Designing a minibinder for a DUF2946 family protein

The target is a DUF2946 family protein from Betaproteobacteria, possibly a single domain of it.

Target sequence: MDELVARSLAKWPNVPAVYGWLALDRRGNWRIKGQRISNVALREFIARNYECDSQGRWFFQNGPQRVYVSLAYTPLVVHYDADRLFDQCGRPFGCDTIYQDDEGSVLIAAGGRIALLDDRELARFADQAEPLARITRSEVPLRFGFVPEPKP

Starting binder sequence: MKLTKKYKDEEIKEYLEEIKEGLKELGLTDEDFAEFSDARIAVLYLIFALPPYVEEIREEFGLTDEQAAELGREMWNIGENIYRQLEQ

Predicted structure:
């Protein structure tokens, strides 16, 4: 969280939270009322201030205003750059366990967190010698402690 | 505290011109504005530009925490009313 954001939160503690306006899609794109945000400065600002509360709800902190994020699936979406994984915020992500869900999506767990693999990366798993661990999509939010659609 | 005011078309046009200037200061361009509806531009302003603007006014005019919070709530209410009217 940016220092300026932290100072603003301390000054304006009663600003209502926002729900349903900001979303994260399955390819790691941020979307405002369904429209993808392509502007680099806005994406970087969201990425630096994207956090989770104690109830597993993920949000963008914009000064005193908390903007909760509606998740298409997981709070983190990862892609490969060479042989390393990065989430949609540009942070490195580990790889402890690789799952395939009942819809064919690949999820990667590391450090107690779960991330959806960008579907454009699925070809990397076409030649797997062993089956991936299985997981049911509907169990993922509870198992990894996040809320896909925060509500007031 | 509920939405009670309706804005005339010219007031909405003036508001949209003003908030686009604020969004340009954050790095948005005419290409970004062409990509979004007016309703989405209003949402972008509320989410990204309003808090820094209120903080700028607080510093410039020496507002107290309570005064800045009231300004922020008032500006939010105006923008939300206009957004909802544009959404209809």
């Amino acid at each position: 969280m940016d220092e300026l954001v932290a100072r603003s939160l301390a000054k304006w503690p009663n600003v209502p939270a926002v729900y349903g306006w900001l979303a994260l899609d399955r390819r790691g794109n941020w979307r405002i009322k369904g429209q993808r945000i392509s502007n680099v400065a806005l994406r970087e600002f969201i990425a630096r201030n994207y956090e989770c509360d104690s109830q597993g709800r993920w949000f963008f902190q914009n000064g005193p205003q908390r903007v909760y994020v509606s998740l298409a699936y997981t709070p983190l979406v990862v892609h490969y750059d060479a042989d390393r994984l990065f989430d949609q915020c540009g942070r490195p992500f580990g790889c402890d366990t690789i799952y395939q869900d009942d819809e064919g999506s690949v999820l990667i767990a590391a450090g107690g967190r779960i991330a959806l693999l960008d579907d454009r990366e699925l070809a990397r798993f076409a030649d797997q010698a062993e089956p991936l661990a299985r997981i049911t999509r509907s169990e993922v939010p509870l198992r990894f402690g996040f809320v896909p659609e925060p509500k007031p | 505290m509920k939405l009670t005011k309706k804005y005339k078309d010219e007031e909405i046009k003036e508001y949209l011109e003003e908030i686009k200037e604020g969004l340009k200061e954050l790095g948005l361009t005419d290409e970004d504005f062409a990509e979004f509806s007016d309703a989405r531009i209003a949402v972008l302003y509320l989410i990204f530009a309003l808090p820094p603007y209120v903080e700028e006014i607080r510093e410039e005019f020496g507002l107290t925490d309570e005064q800045a919070a009231e300004l922020g709530r008032e500006m939010w209410n105006i923008g939300e009313n206009i957004y909802r009217q544009l959404e209809q």

Every structure and outcome here is a computed prediction, and none is a measurement.

Candidate 1. Does I47->N tighten the hold of the starting binder, our first reference? I47, in helix 3, rests against target W21, I32, F60 and V67, and its backbone hydrogen-bonds to target N62.

Result: Seemingly not; the predicted grip loosens greatly, and no reliable bound arrangement emerges. A polar amide is probably a poor substitute for isoleucine among these nonpolar side chains. I47 stays.

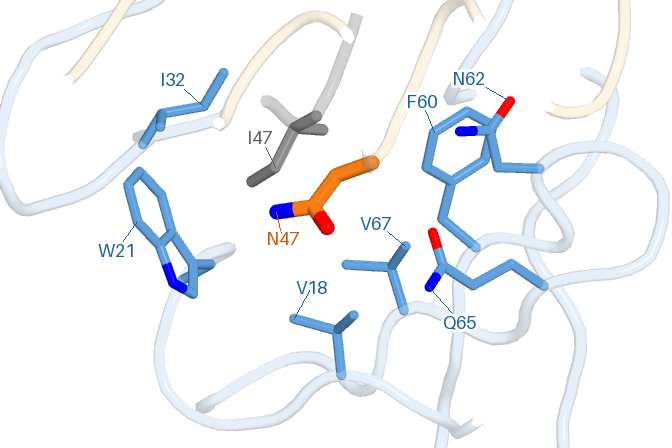
I47->N near target W21, I32, F60 and V67, with the old side chain gray, the new one orange and target residues blue. These views use one predicted model apiece and draw its polar contacts as dashes; the description keeps to bonds found in a majority of the models.

Candidate 2. How does V43->A affect the bound state? V43, in helix 3, touches target W21, I32 and K33.

Result: The modelled complex is greatly stabilised. Alanine keeps only the W21 contact, and the binder shifts. Its R40 gains hydrogen bonds to target Q35 and the R36 backbone, while G27 and D32 lose theirs to target N39 and F36 leaves target I32. The smaller side chain may let the helix settle more comfortably. This candidate becomes the reference.

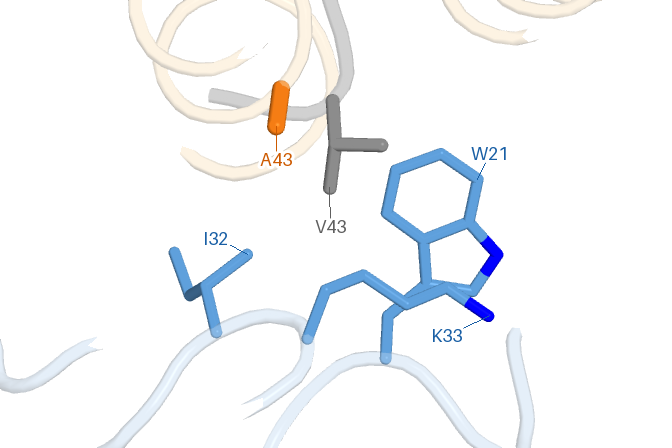
V43->A beside target W21, I32 and K33.

Candidate 3. Is a colleague right that P52->K binds more poorly than the reference? P52, in helix 3, only grazes target N62.

Result: Yes, predicted binding is far weaker. Lysine finds no lasting partner, although the binder's P51 gains contact with target P64. The contacts explain little; perhaps the rigid proline shapes this stretch of helix. P52 stays.

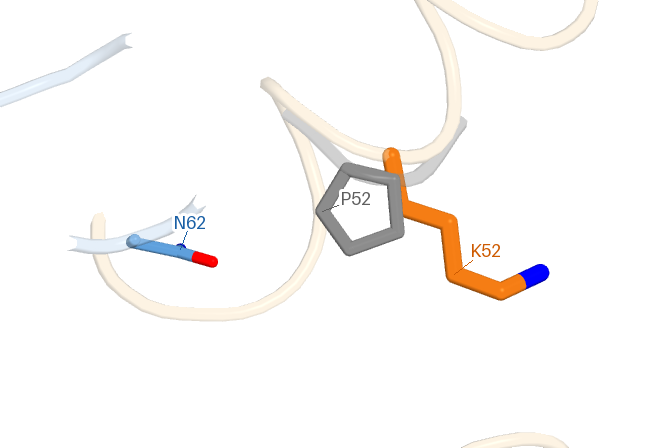
P52->K near target N62.

Candidate 4. What do L28->N and R40->V together do to affinity? L28, in a loop, leans on target L42. R40, in helix 3, hydrogen-bonds to target Q35 and the R36 backbone.

Result: They sharply reduce predicted affinity. Asparagine only brushes target N39 and L42, and valine touches Q35 without the hydrogen bonds. The binder's F48 also loses target I32, though G27 regains its bond to N39. Losing nonpolar contact at 28 or polar reach at 40 could be responsible. Neither substitution is kept.

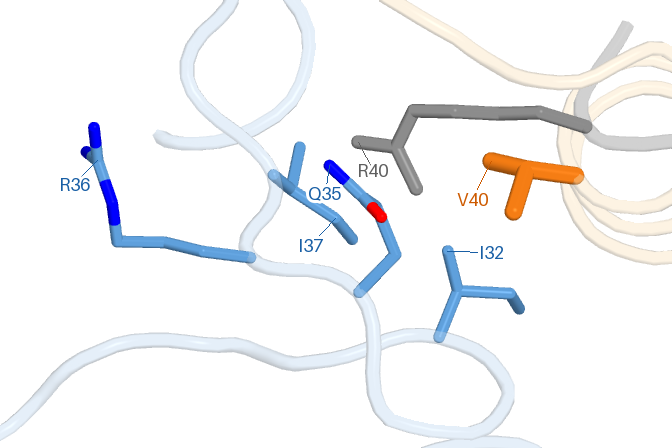
R40->V near target I32, Q35, R36 and I37.

Candidate 5. Does the D65->Q variant hold the target more tightly? D65, in helix 4, lightly touches target K11.

Result: Seemingly not; its modelled grip is much looser. Glutamine skims target K11, W12 and P13, and the binder's A43 loses target W21. The longer side chain may disturb how the binder sits, but such faint contacts leave the cause uncertain. D65 stays.

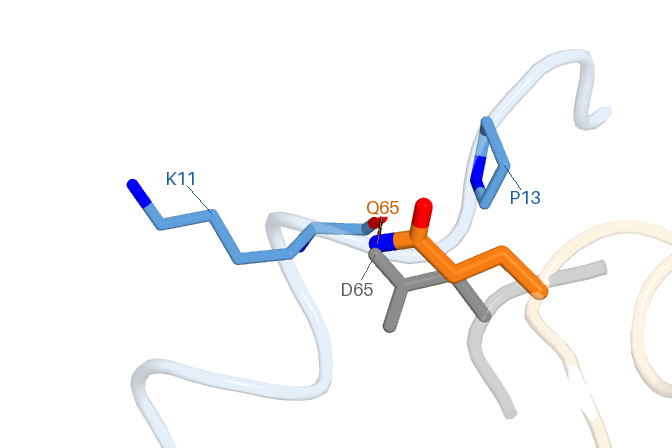
D65->Q near target K11 and P13.

Candidate 6. How do L28->A and L46->A affect the bound state? The loop residue L28 meets target L42, while L46 in helix 3 lies against target W21.

Result: The complex is predicted to be strongly destabilised, with no dependable placement of the binder. Both substitutions remove nonpolar surface, which plausibly weakens the interface or the binder's own fold. Their effects cannot be separated, and both are dropped.

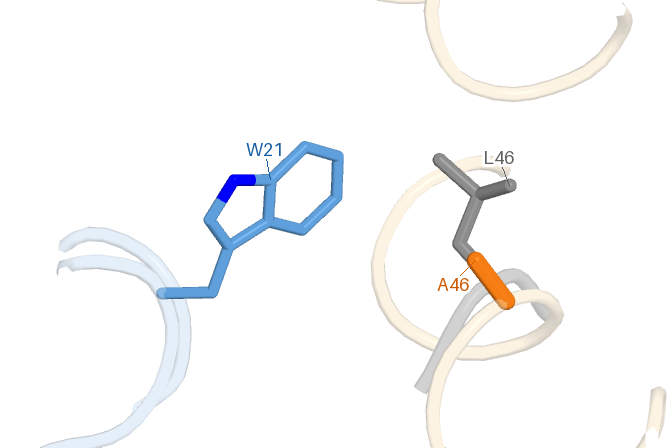
L46->A beside target W21.

Candidate 7. Would a colleague be right to expect poorer binding from E80->L? E80, in helix 4, lies against target W21.

Result: Yes, computed binding is far poorer, and the binder has no convincing position on the target. Leucine might seem a natural partner for tryptophan, but this site may need glutamate's unbranched stem or its water-friendly tip. E80 stays.

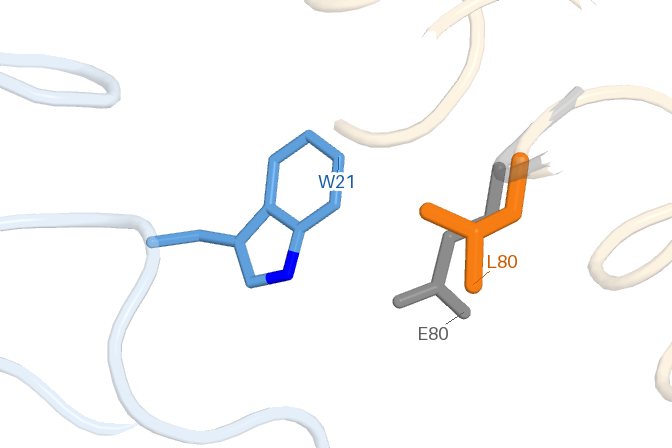
E80->L beside target W21.

Candidate 8. What happens to affinity with L28->M and N77->I? L28 touches target L42 from its loop, and N77, in helix 4, has no persistent target contact.

Result: Predicted affinity rises greatly. Methionine keeps the L42 contact, and isoleucine still has no regular partner on the target. The binder's G27 and D32 recover their hydrogen bonds to target N39, while R40 gives up those to target Q35 and R36. Flexible methionine may seat the loop better, or isoleucine may steady helix 4; neither can be credited alone. Both enter the new reference.

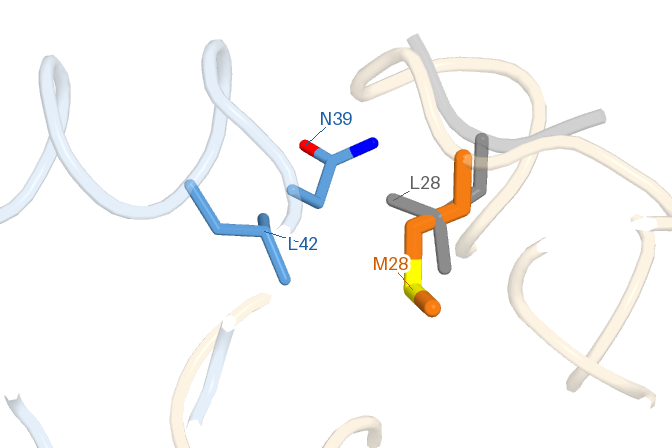
L28->M beside target N39 and L42.

Candidate 9. Does Y83->F strengthen the binder's hold? Y83, in helix 4, sits against target W21 and K33.

Result: Seemingly not; the predicted grip stays similar. Phenylalanine keeps both contacts, suggesting that the ring is enough and the hydroxyl adds little. The reference retains Y83.

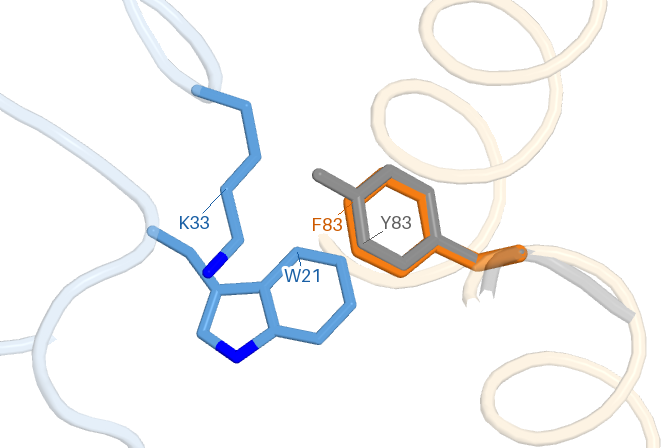
Y83->F beside target W21 and K33.

Candidate 10. How does the bound state respond to A69->Q combined with Y83->F? Both sites are in helix 4, with A69 against target W12 and P13, and Y83 against target W21 and K33.

Result: It is greatly destabilised in the model. Phenylalanine again keeps its contacts, but glutamine trades W12 and P13 for target N14, and the binder's D65 loses target K11. Since Y83->F alone changes little, A69->Q is the likely cause, perhaps being too large to fit close to this target loop. Neither is kept.

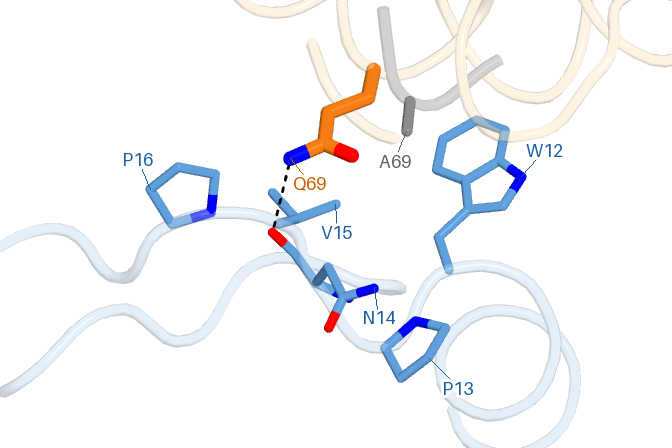
A69->Q beside the target stretch from W12 to P16.

Candidate 11. A colleague suspects that D65->T with W76->E weakens binding; is that so? In helix 4, D65 contacts target K11, and W76 covers target V18 and W21.

Result: Yes, predicted binding is much weaker, and no trustworthy complex forms. Replacing a broad aromatic ring with a charge beside nonpolar residues is a plausible cause, but threonine, whose branching suits helices poorly, may contribute. Both are discarded.

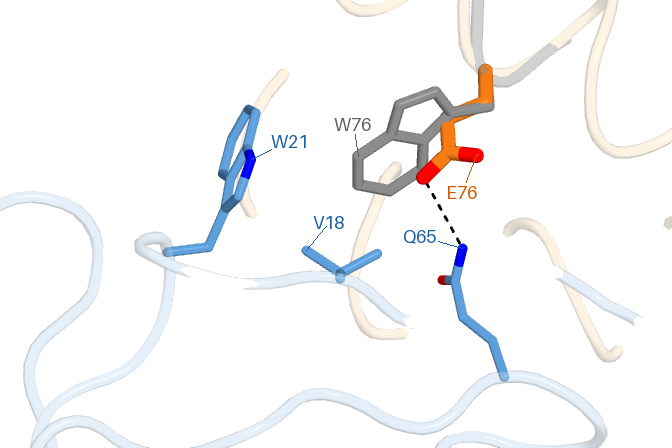
W76->E near target V18, W21 and Q65.

Candidate 12. What does D65->N do to affinity? D65 reaches from helix 4 to target K11.

Result: It leaves predicted affinity about the same. Asparagine preserves the K11 contact, so the negative charge appears dispensable. Given the loss with the longer glutamine, size and shape probably matter more here. The reference keeps D65.

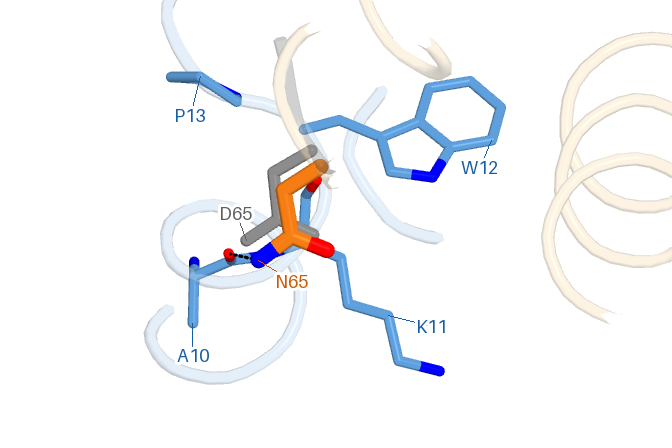
D65->N near target A10, K11, W12 and P13.

Candidate 13. Do E35->Q and F48->W give a tighter grip? The binder's E35, in helix 2, hydrogen-bonds to target S38 and, through its backbone, to target Q35. F48, in helix 3, nestles among target I37, L42, F45, I46 and F60, with a backbone bond to target N62.

Result: Seemingly not; the computed grip loosens markedly. Glutamine only grazes S38. Tryptophan keeps L42, F45 and the N62 bond and adds target A41, but loses I37, I46 and F60. The binder's I47 also leaves F60 and V67, and M28 leaves L42, although E55 and R58 gain packing against target W12. The larger ring may not fit the pocket, though the lost bonds at 35 could also matter. Neither is kept.

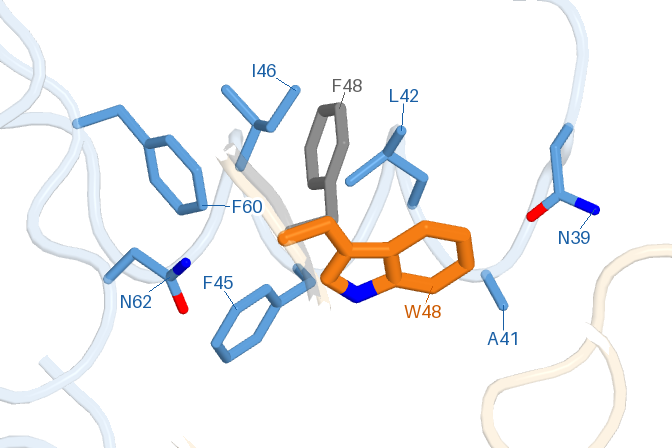
F48->W among target A41, L42, F45, I46, F60 and N62.

Candidate 14. What is the impact of E55->Q and E66->N on the bound state? E55, in helix 3, hydrogen-bonds to target W12, while E66, in helix 4, just reaches target P13.

Result: The modelled complex is much less stable. Glutamine merely brushes target S8, K11 and W12, asparagine has no lasting contact, and the binder's D65 loses K11. The missing W12 bond may be responsible, as may the loss of negative charge near the target's lysine. Both glutamates stay.

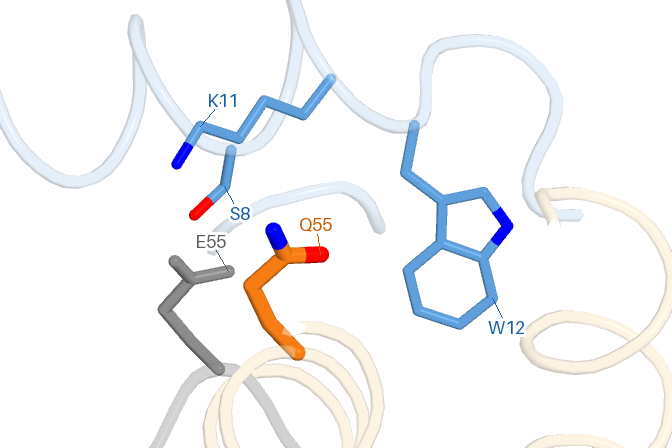
E55->Q near target S8, K11 and W12.

Candidate 15. Is a colleague right that E55->D with A69->V binds more poorly? E55 hydrogen-bonds to target W12 from helix 3, and A69 meets target W12 and P13 from helix 4.

Result: Yes, predicted binding is far poorer. Aspartate only skims target K11 and W12, valine only skims target V15, and the binder's D65 again loses K11. Aspartate keeps the charge but may be too short for the hydrogen bond, while valine may crowd the target loop. Either could account for the loss, and neither is kept.

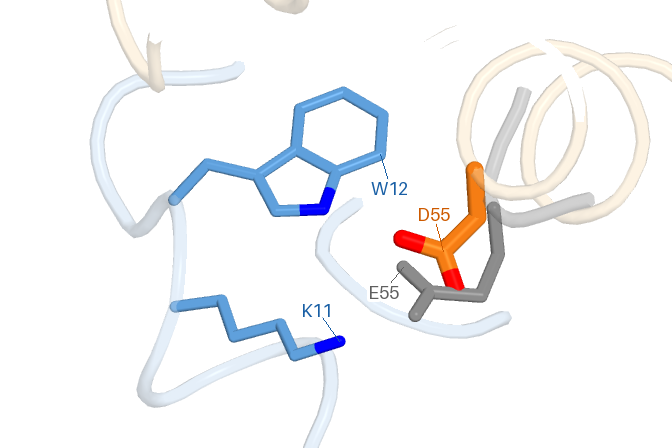
E55->D near target K11 and W12.

Candidate 16. How does L44->A change affinity? L44, in helix 3, lies against target I32 and I37.

Result: Predicted affinity hardly changes. Alanine only grazes I32, and the binder's E35, R40 and A43 lose some contact. However, its F36 now meets target I37 and its F48 meets target I32, so these neighbours may make up for the missing leucine. The reference keeps L44.

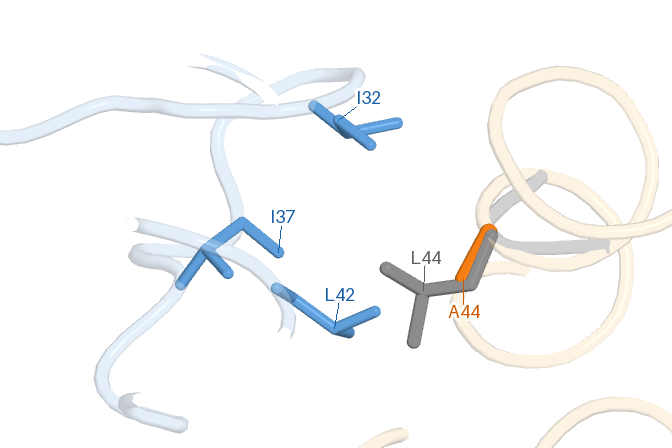
L44->A near target I32, I37 and L42.

Candidate 17. Does the A68->Y variant hold on more firmly? A68, in helix 4, sits against target W12.

Result: Seemingly not; its predicted hold is far weaker, and no credible bound position is found. Where a methyl group already reaches the tryptophan, there is probably no room for a tyrosine ring. A68 stays.

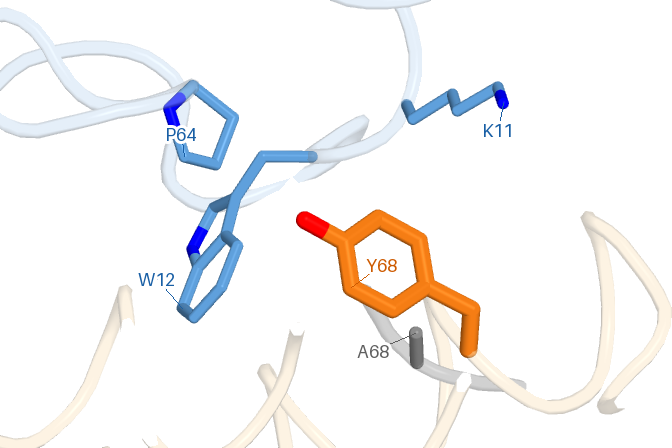
A68->Y near target K11, W12 and P64.

The best design overall is candidate 8, carrying V43->A, L28->M and N77->I. It is predicted to bind far better than the starting design, with a confidently modelled interface.

Final binder sequence: MKLTKKYKDEEIKEYLEEIKEGLKELGMTDEDFAEFSDARIAALYLIFALPPYVEEIREEFGLTDEQAAELGREMWIIGENIYRQLEQ

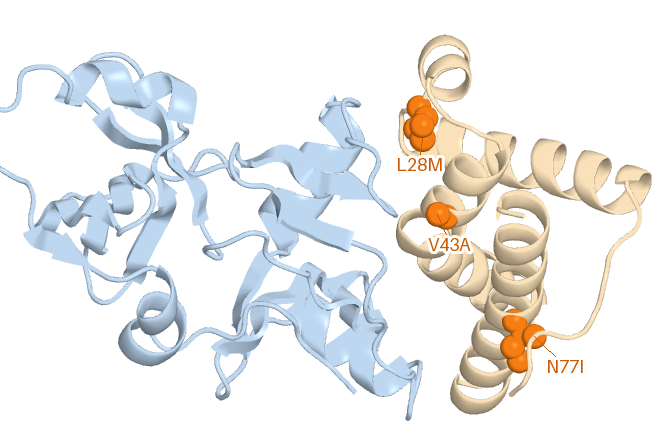
The final complex, with the target pale blue, the binder pale orange and the side chains that differ from the start as orange spheres.

What does this target want from a binder? The predictions favor a nonpolar centre on helix 3, with I47 against target W21, I32, F60 and V67, and F48 among target I37, L42, F45, I46 and F60. Both also make backbone bonds to target N62. Nearby, alanine is preferred to valine at binder position 43, position 44 accepts leucine or alanine, and 52 favors proline over lysine. Target W21 is also flanked by the binder's L46, W76, E80 and a ring at 83, either tyrosine or phenylalanine.

Around target K11, W12 and P13, the predictions favor small residues at binder positions 68 and 69, glutamate at 55, and aspartate or asparagine at 65. At the other end, they favor methionine at 28 against target L42, paired with isoleucine at 77, in a design where G27 and D32 hydrogen-bond to target N39.

The clearest things to avoid are a polar amide at 47, lysine at 52, glutamine at 65, leucine at 80, and bulk at 68 and probably 69. Enlarging F48, trimming L46, replacing W76 with a charge and altering R40 or E55 also look unfavorable in the models, though each is seen only alongside another substitution.